A small, cysteine-rich domain gives a binder little room to work: its surface mixes charged side chains, hydrophobic ones and exposed backbone, and each calls for a different partner. Here the target is a B box-type domain-containing protein from Thermodesulfobacteriota, possibly just one domain of it, and the binder is a 122-residue nanobody. All structures and binding outcomes are computed, and none has been measured.

Target sequence: MEKEKRKKKKLAPGICDFCGEESPLCYICTHCEFTICQRCFIEHQKLFTRTGVTWVCPNCLNWETL

Starting nanobody: QVQLVESGGGSAQPGGSLRLSCAVSGSISDINFFGWFRQAPGKQRELVARINRKTGRTNYADSVKGRFTISRDNGWNTVYLQSNSLKPEDSAVYYCNVLTFYIEYDSIEQYWGQGTQVTVSS

Folding the sequences together gives this model.
Amino acid sequence: MEKEKRKKKKLAPGICDFCGEESPLCYICTHCEFTICQRCFIEHQKLFTRTGVTWVCPNCLNWETL
Amino acid sequence: QVQLVESGGGSAQPGGSLRLSCAVSGSISDINFFGWFRQAPGKQRELVARINRKTGRTNYADSVKGRFTISRDNGWNTVYLQSNSLKPEDSAVYYCNVLTFYIEYDSIEQYWGQGTQVTVSS
């Protein structure tokens, strides 16, 4: 049985849900696992309501810390 | 511009199954994600399952992995949630949801159905 806390990584390799491409580091929502590569995150910061230390997941609308 | 109508809710015994359907009308080609959320009395609405229209990738809440399956017809006119091995804690109103990115305006848009009740006896 996998440990729950170790499954919820904020930065990990993944497939970007915005562009569909694989990236070695993605921002991952801890609530719904929505996954955004760094390029899309930077290019479309308004979609993610990014501040210097927070962002909002566009899928579940929960906010995240960086 | 998108309308969603859920159906297939009802009562089930523990261990039973229900298949929820979401009829989708409107501008389907612009939709990025289809999802199922649920909300039990006194609790926050939570994601159950989602599917990426462009890639076909699915994601599930840990509490439903292995038991629930999101799927769709070829035209994305209906999205389904096959809910197996139901438990009393699955009792909730289930909502169909779509999310569209409007890149030109750096904005998102979400649409929600009215919900369908699922009740699993304790």

Numbering runs sequentially along each chain, without an antibody scheme, and mutations are always in the nanobody. The starting sequence, our first working design, has no reliably predicted placement on the target.

With Phe33→His/Asn59→Ala in place, the nanobody is predicted to bind about the same. CDR1 gets a smaller, polar ring and CDR2 loses an amide, but the model still cannot place the binder, so there are no contacts to compare. We keep the starting sequence.

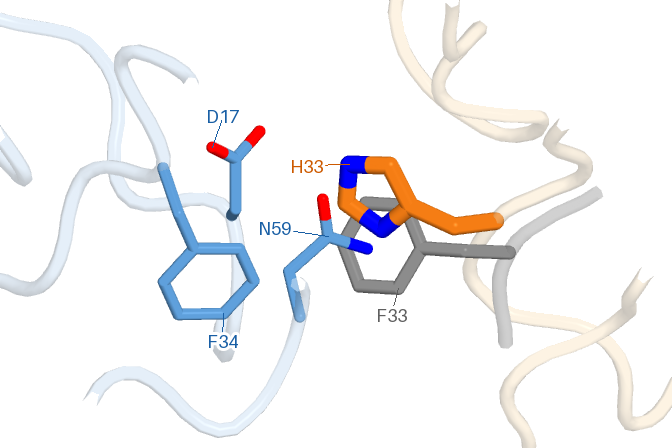
Phe33→His with target Asp17, Phe34 and Asn59; in the close-ups the old side chain is gray, the new one orange and the target's residues blue. Only one of the repeated predictions is pictured each time, with dashes for its possible hydrogen bonds; the text goes by what most predictions agree on, which may be fewer bonds.

Against the target, Arg57→Ser/Ser107→Arg makes for an essentially unchanged binder in the prediction. A positive charge moves from CDR2 to CDR3, the complex stays undefined, and neither mutation is kept.

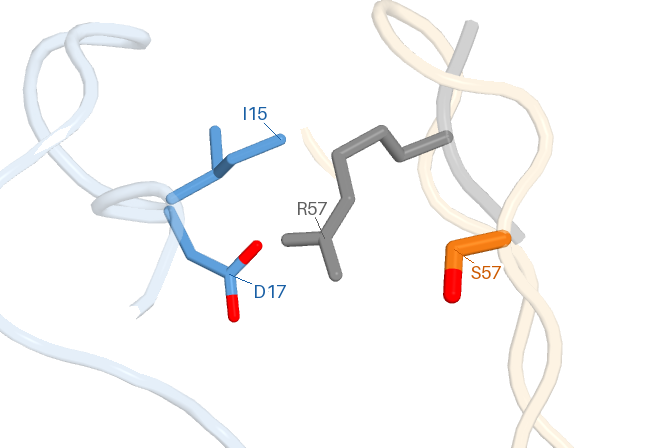
Arg57→Ser with target Ile15 and Asp17.

If we introduce Phe33→Leu/Ile103→Tyr, predicted binding holds steady. CDR1 trades a ring for a branched chain and CDR3 does the reverse. No trustworthy interface emerges, and we set the pair aside.

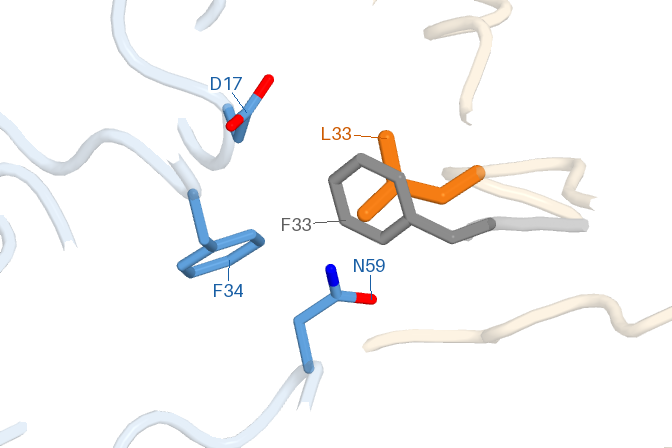
Phe33→Leu with target Asp17, Phe34 and Asn59.

With Phe33→Tyr/Asn59→Arg, modelled binding is again about the same. An added hydroxyl in CDR1 and a long cation in CDR2 leave the placement uncertain, so the starting sequence stands. Without a defined interface, these ties say little about what each position prefers.

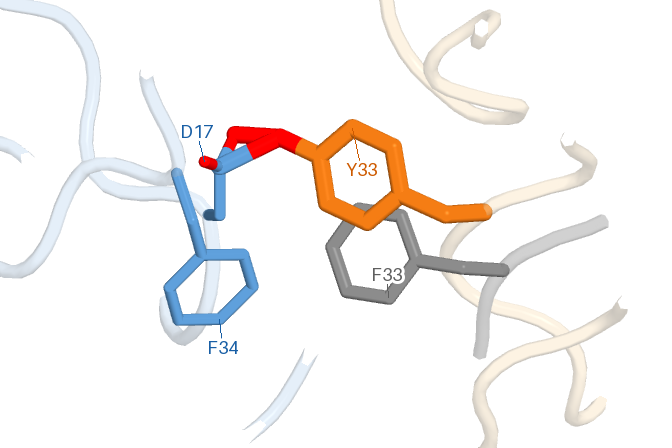
Phe33→Tyr with target Asp17 and Phe34.

Phe33→Ala/Thr100→Ile/Ile108→Lys/Gln110→His makes for a better predicted binder and becomes the working design. We now have an interface to read. In CDR3, Lys108 lies against target Leu47 and Pro58 and hydrogen-bonds to the Leu47 backbone and to Thr49. Lysine suits such a spot, with a hydrocarbon stem for packing and an amine for polar partners. His110 hydrogen-bonds to the backbone of target Pro58 and rests on Leu61.

Ala33 only grazes target Asn59, and Ile100 has no persistent contact. A small residue at 33 may let the binder approach more closely, but the four mutations arrive together and none can take sole credit.

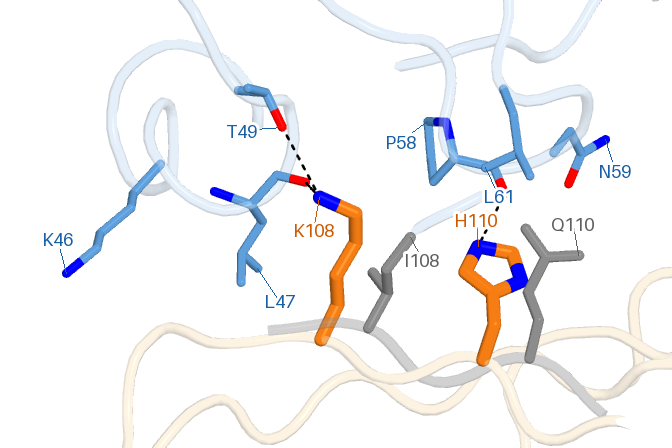
Ile108→Lys/Gln110→His with target Lys46, Leu47, Thr49, Pro58, Asn59 and Leu61.

If we introduce Ala33→Phe/His110→Gln, we see looser predicted binding. These reversions bring back the bulky CDR1 ring and remove the imidazole that met target Pro58 and Leu61, and the complex is undefined again. Ile100 and Lys108 are therefore not enough by themselves. Ala33, His110 or both matter, and we keep both.

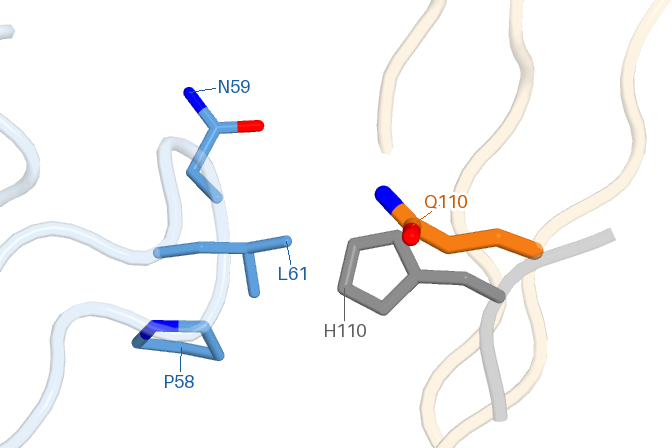
His110→Gln with target Pro58, Asn59 and Leu61.

With Asn32→Gln/Asn52→Arg/Arg57→Glu/Leu99→Tyr in place, the nanobody is expected to bind far worse. In the working design both asparagines hydrogen-bond to the backbone of target Asp17, while Arg57 forms a salt bridge with its carboxylate and hydrogen-bonds to Thr35 and the Glu33 backbone. Binder Leu99 sits against target Pro58. The variant has no reliable placement and is dropped. Putting an acid opposite Asp17 is an obvious suspect, though lengthening the asparagines or enlarging Leu99 could also hurt.

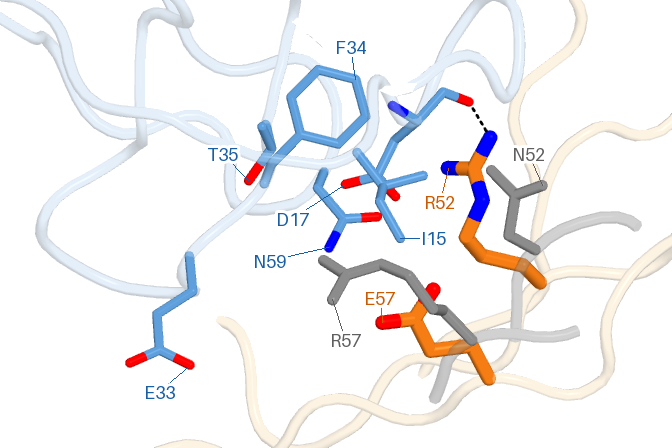
Arg57→Glu/Asn52→Arg with target Ile15, Asp17, Glu33, Thr35 and Asn59.

Asn52→Thr/Asn59→Arg makes for a worse binder in the model, and we leave it behind. Besides Asn52's bond to the target Asp17 backbone, this disturbs binder Asn59, which lies against target Cys32 and hydrogen-bonds to its backbone and to the target's own Asn59. The interface can no longer be defined. Threonine may be too short and arginine too long to stand in for these amides.

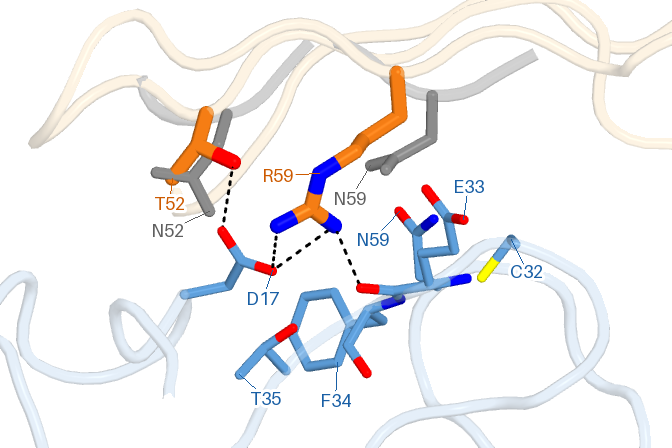
Asn59→Arg/Asn52→Thr with target Asp17, Cys32, Glu33, Thr35 and Asn59.

If we introduce Phe34→Tyr/Phe101→Tyr, predicted binding tightens, and both mutations enter the working design. Binder position 34 has no lasting target contact with either ring. In CDR3, Tyr101 keeps the packing against target Phe18 and Leu47 but gives up Pro58. Hydrogen bonds also disappear from binder Asn32 to the target Asp17 backbone, from Arg50 to target Asn59, and from Lys108 to target Thr49. The contacts do not explain this gain.

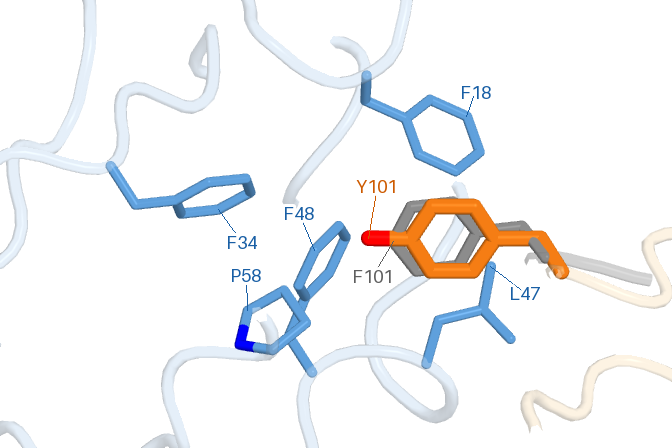
Phe101→Tyr with target Phe18, Phe34, Leu47, Phe48 and Pro58.

With Asn32→Trp/Thr55→Val/Arg57→Leu/Lys108→Trp, the nanobody is predicted to bind worse, although it keeps a defined interface. Trp32 and Val55 turn glancing contacts into packing against target Phe18 and Gly20, respectively. Trp108 retains lysine's contacts with target Leu47 and Pro58 and adds Phe18. Leu57, however, merely leans on target Asp17, without arginine's salt bridge or hydrogen bonds.

Elsewhere, binder Asp106 shifts from target Lys46 to His44 and Leu47, Ile103 leaves target Phe18, and Arg50 loses its bond to the target Pro58 backbone. The new hydrophobic contact probably cannot pay for covering a carboxylate without its partner. The working design stays.

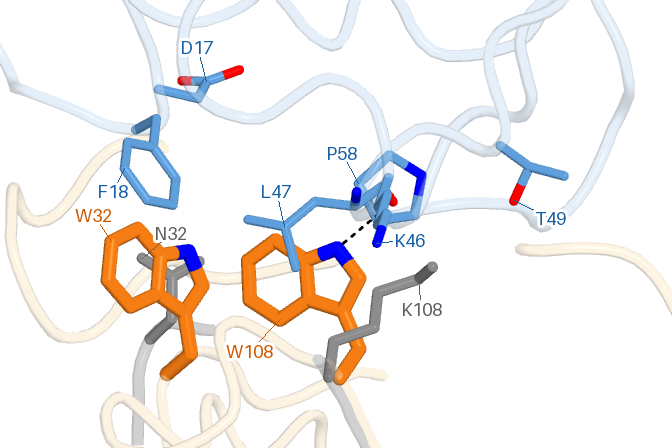
Lys108→Trp/Asn32→Trp with target Asp17, Phe18, Lys46, Leu47, Thr49 and Pro58.

Asp30→Ser/Asp106→Ser makes for a binder of about the same predicted strength and is not adopted. Position 30 in CDR1 stays out of steady contact, and Ser106 in CDR3 touches target Lys46 as the aspartate does. An acid beside a lysine might look important, but here the charge appears dispensable.

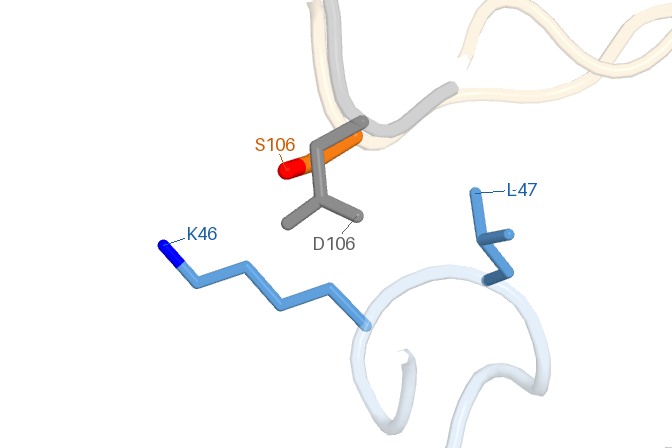
Asp106→Ser with target Lys46 and Leu47.

If we introduce Lys54→Tyr/Arg57→Ser, modelled binding is far looser, and we discard the pair. Lys54 in CDR2 had hydrogen-bonded to the backbone of target Phe18 and lain against Cys19, and serine has neither the reach nor the charge to replace Arg57 at target Asp17. The model loses track of the complex. Arg57→Ser was part of a tie earlier, but there was no defined interface to lose then.

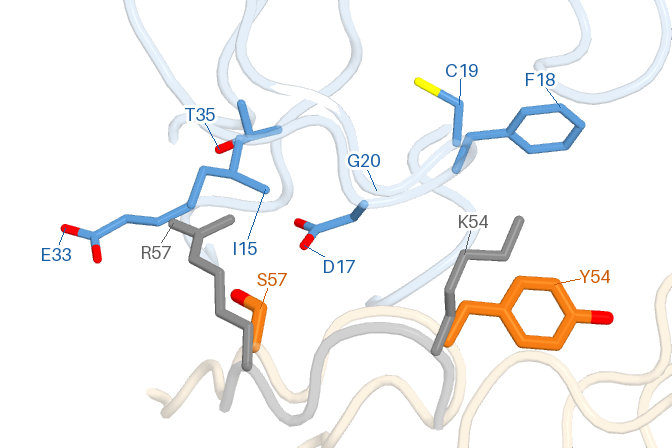
Lys54→Tyr/Arg57→Ser, with the variant laid onto the earlier design's pose, near target Ile15, Asp17, Phe18, Cys19 and Gly20.

With Lys54→Ala/Gly56→Asn/Lys108→Arg/His110→Asn in place, the nanobody is predicted to bind far worse, and it docks differently. Ala54 only brushes target Phe18 and Pro58, and position 56 still has no steady contact. Arg108 leaves target Leu47 and Pro58 for Leu61, packing against it and bonding to its backbone, while Asn110 holds none of histidine's contacts. Keeping the charge at 108 does not preserve the arrangement when these other positions change too. Nothing is carried forward.

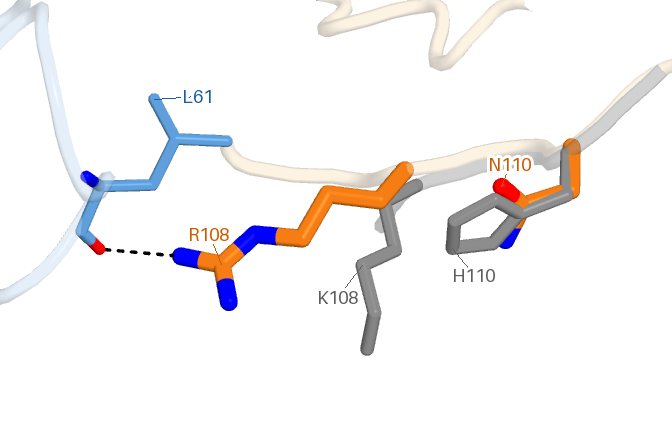
Lys108→Arg/His110→Asn, with the old binder laid onto the new pose, near target Leu61.

Arg57→Trp/Asp106→Leu makes for a far worse predicted binder, with no dependable placement, and is rejected. Tryptophan offers bulk but cannot form a salt bridge with target Asp17. Leucine puts a hydrophobic group by target Lys46, and serine's being tolerated there does not clear it of blame.

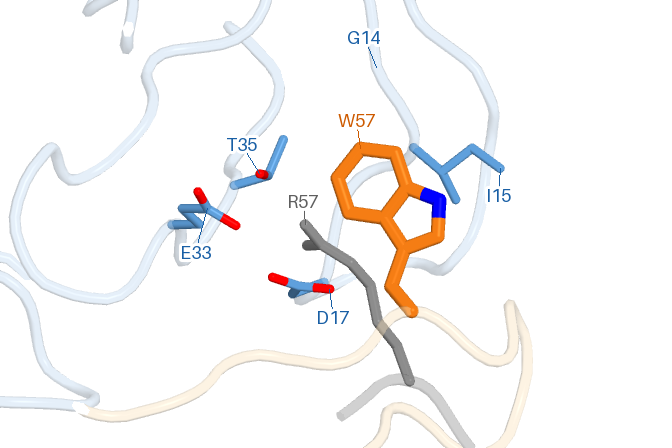
Arg57→Trp with target Gly14, Ile15, Asp17, Glu33 and Thr35.

If we introduce Tyr101→Ile/Ser107→Arg, the computed binding loosens greatly and the interface becomes uncertain. Tyr101 had packed against target Phe18 and Leu47, and a short, branched isoleucine may not span them. Ser107 had only skimmed target Leu47, so arginine could add crowding, or repulsion from nearby target Lys46. We keep the working design.

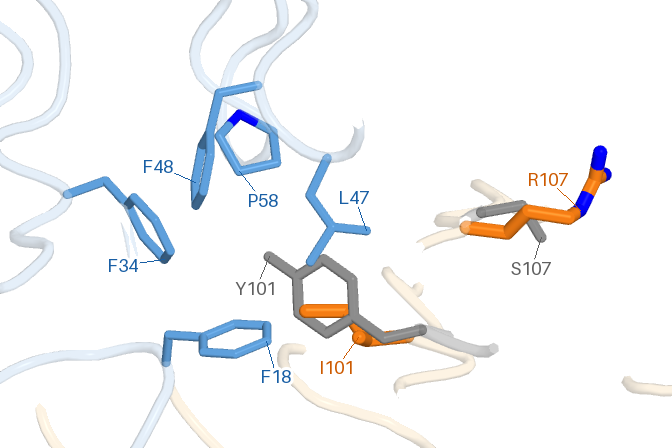
Tyr101→Ile/Ser107→Arg with target Phe18, Phe34, Leu47, Phe48 and Pro58.

With Arg57→Phe/Asp106→Tyr, the nanobody is expected to bind far worse, and the model cannot settle on a complex. Phenylalanine has no donor for the polar partners of Arg57, while tyrosine adds considerable bulk beside target Lys46. Either could be responsible, and neither is kept.

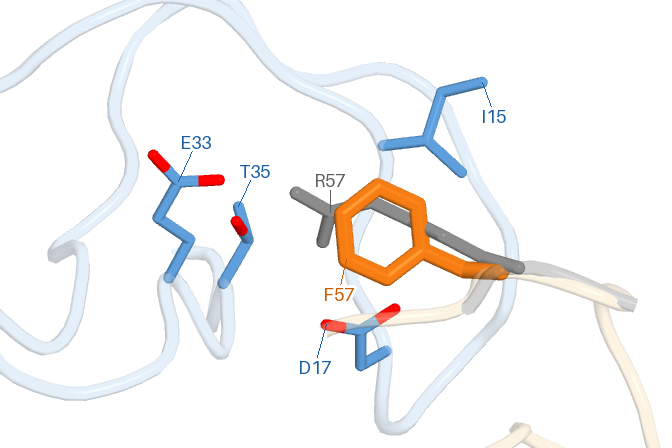
Arg57→Phe, with the variant laid onto the earlier design's pose, near target Ile15, Asp17, Glu33 and Thr35.

Arg57→Tyr/Tyr101→Asp makes for a far weaker binder in the prediction, again without a defined placement, so we pass over it. Tyrosine can donate a hydrogen bond but brings no positive charge to target Asp17. Aspartate replaces the ring against target Phe18 and Leu47 with a carboxylate, which is likely costly to bury there.

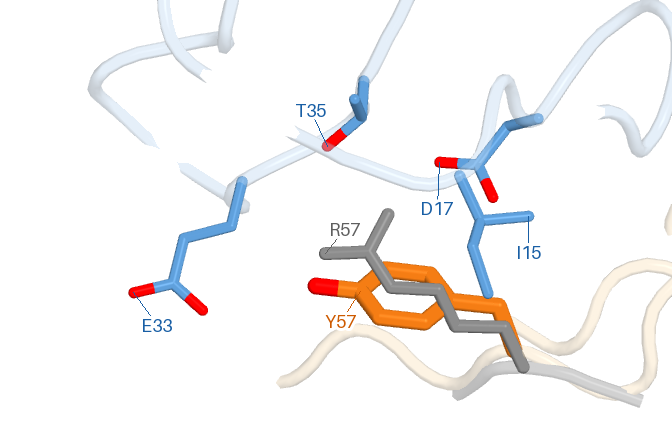
Arg57→Tyr, with the variant laid onto the earlier design's pose, near target Ile15, Asp17, Glu33 and Thr35.

If we introduce Lys54→Asn/Thr55→Ile/Tyr101→Leu/Asp106→Gly, predicted binding falls sharply, and the working design stands. Asparagine shortens the side chain that reached target Phe18 and Cys19, and isoleucine removes a hydroxyl that hovered near target Asp17. Leucine takes the ring away from target Phe18 and Leu47, while glycine removes the side chain at Lys46 and may loosen CDR3. With no reliable complex left, we cannot separate these effects.

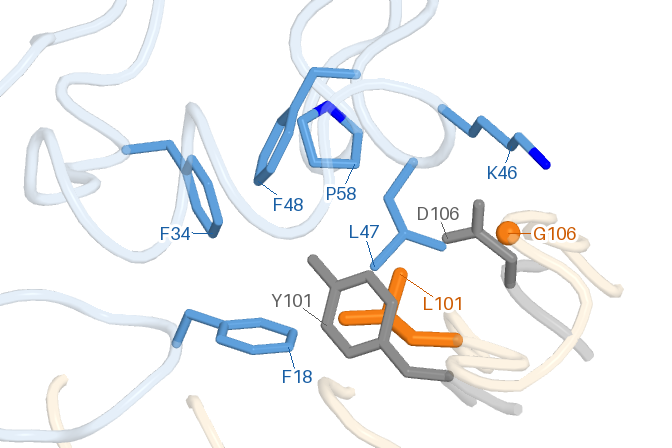
Tyr101→Leu/Asp106→Gly with target Phe18, Lys46, Leu47, Phe48 and Pro58.

With Arg50→Gly/Tyr101→Phe in place, the nanobody is predicted to bind better, and we keep both. Phe101 retains target Phe18 and Leu47, regains Pro58 and adds Phe48. Gly50 gives up arginine's bonds to the backbone of target Pro58 and Asn59, along with its packing against Asn59. Binder Asn32 recovers its bond to the target Asp17 backbone, Asn52 packs against Asp17, and Lys54 reaches Gly20.

There are other losses: framework Phe37 and Leu47 part from target Leu61 and Asn59, respectively, and Arg57 loses the target Glu33 backbone. Removing Arg50 may let the loops settle differently, but neither mutation is tested alone. Since tyrosine at 101 also featured in a gain, phenylalanine need not be better in every setting.

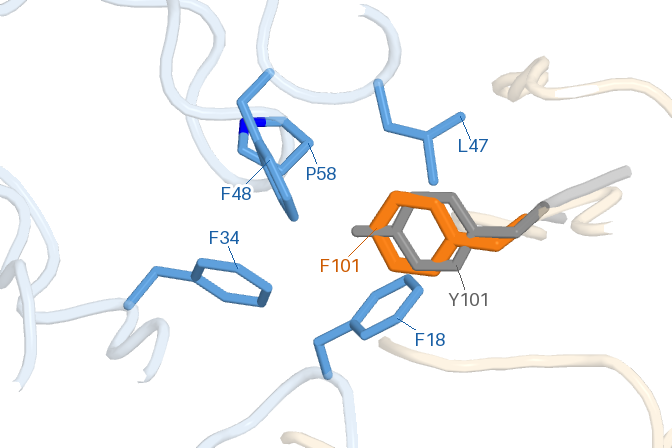
Tyr101→Phe with target Phe18, Phe34, Leu47, Phe48 and Pro58.

This is the best design of the run, with a confidently modelled interface and far better predicted binding than the start. It carries Phe33→Ala/Phe34→Tyr/Arg50→Gly/Thr100→Ile/Ile108→Lys/Gln110→His.

Final nanobody: QVQLVESGGGSAQPGGSLRLSCAVSGSISDINAYGWFRQAPGKQRELVAGINRKTGRTNYADSVKGRFTISRDNGWNTVYLQSNSLKPEDSAVYYCNVLIFYIEYDSKEHYWGQGTQVTVSS

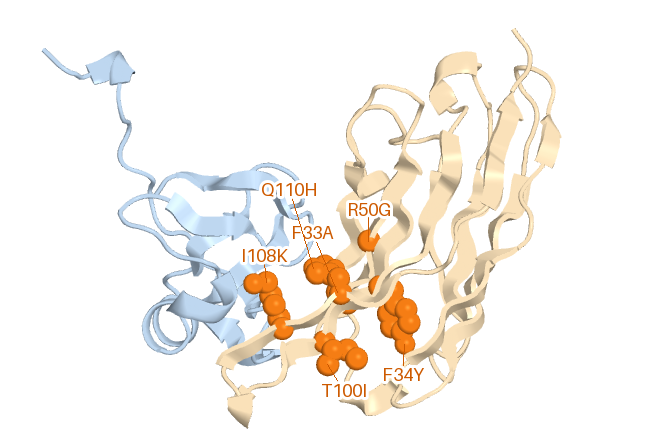
The whole final complex, with the target pale blue, the binder pale orange and the side chains that differ from the start as orange spheres.

The predictions favor a binder that meets target Asp17 with polar side chains. Arg57 supplies the salt bridge and now bonds to the target Ile15 backbone, Thr55 hydrogen-bonds to Asp17, and Asn32 and Asn52 engage its backbone. Alongside, Lys54 lies against target Cys19 and Gly20, and the binder's Asn59 and framework Leu47 cover target Cys32.

On the hydrophobic patch of target Phe18, Leu47, Phe48 and Pro58, they favor an aromatic ring at binder position 101, flanked by aliphatic Leu99 and Ile103. At the rim they favor side chains that both pack and hydrogen-bond: Lys108 at target Leu47, Thr49 and Pro58, and His110 at Pro58 and Leu61. Small residues at binder positions 33 and 50 accompany the gains, and serine is tolerated at 30 and 106.

Once an interface exists, every design that replaces Arg57, Asn52 or Lys54, or removes the ring at 101, is predicted to bind worse. Those mutations always come with others, so the individual blame is an inference, but they are the ones to avoid, especially trading the charge pair at target Asp17 for hydrophobic bulk.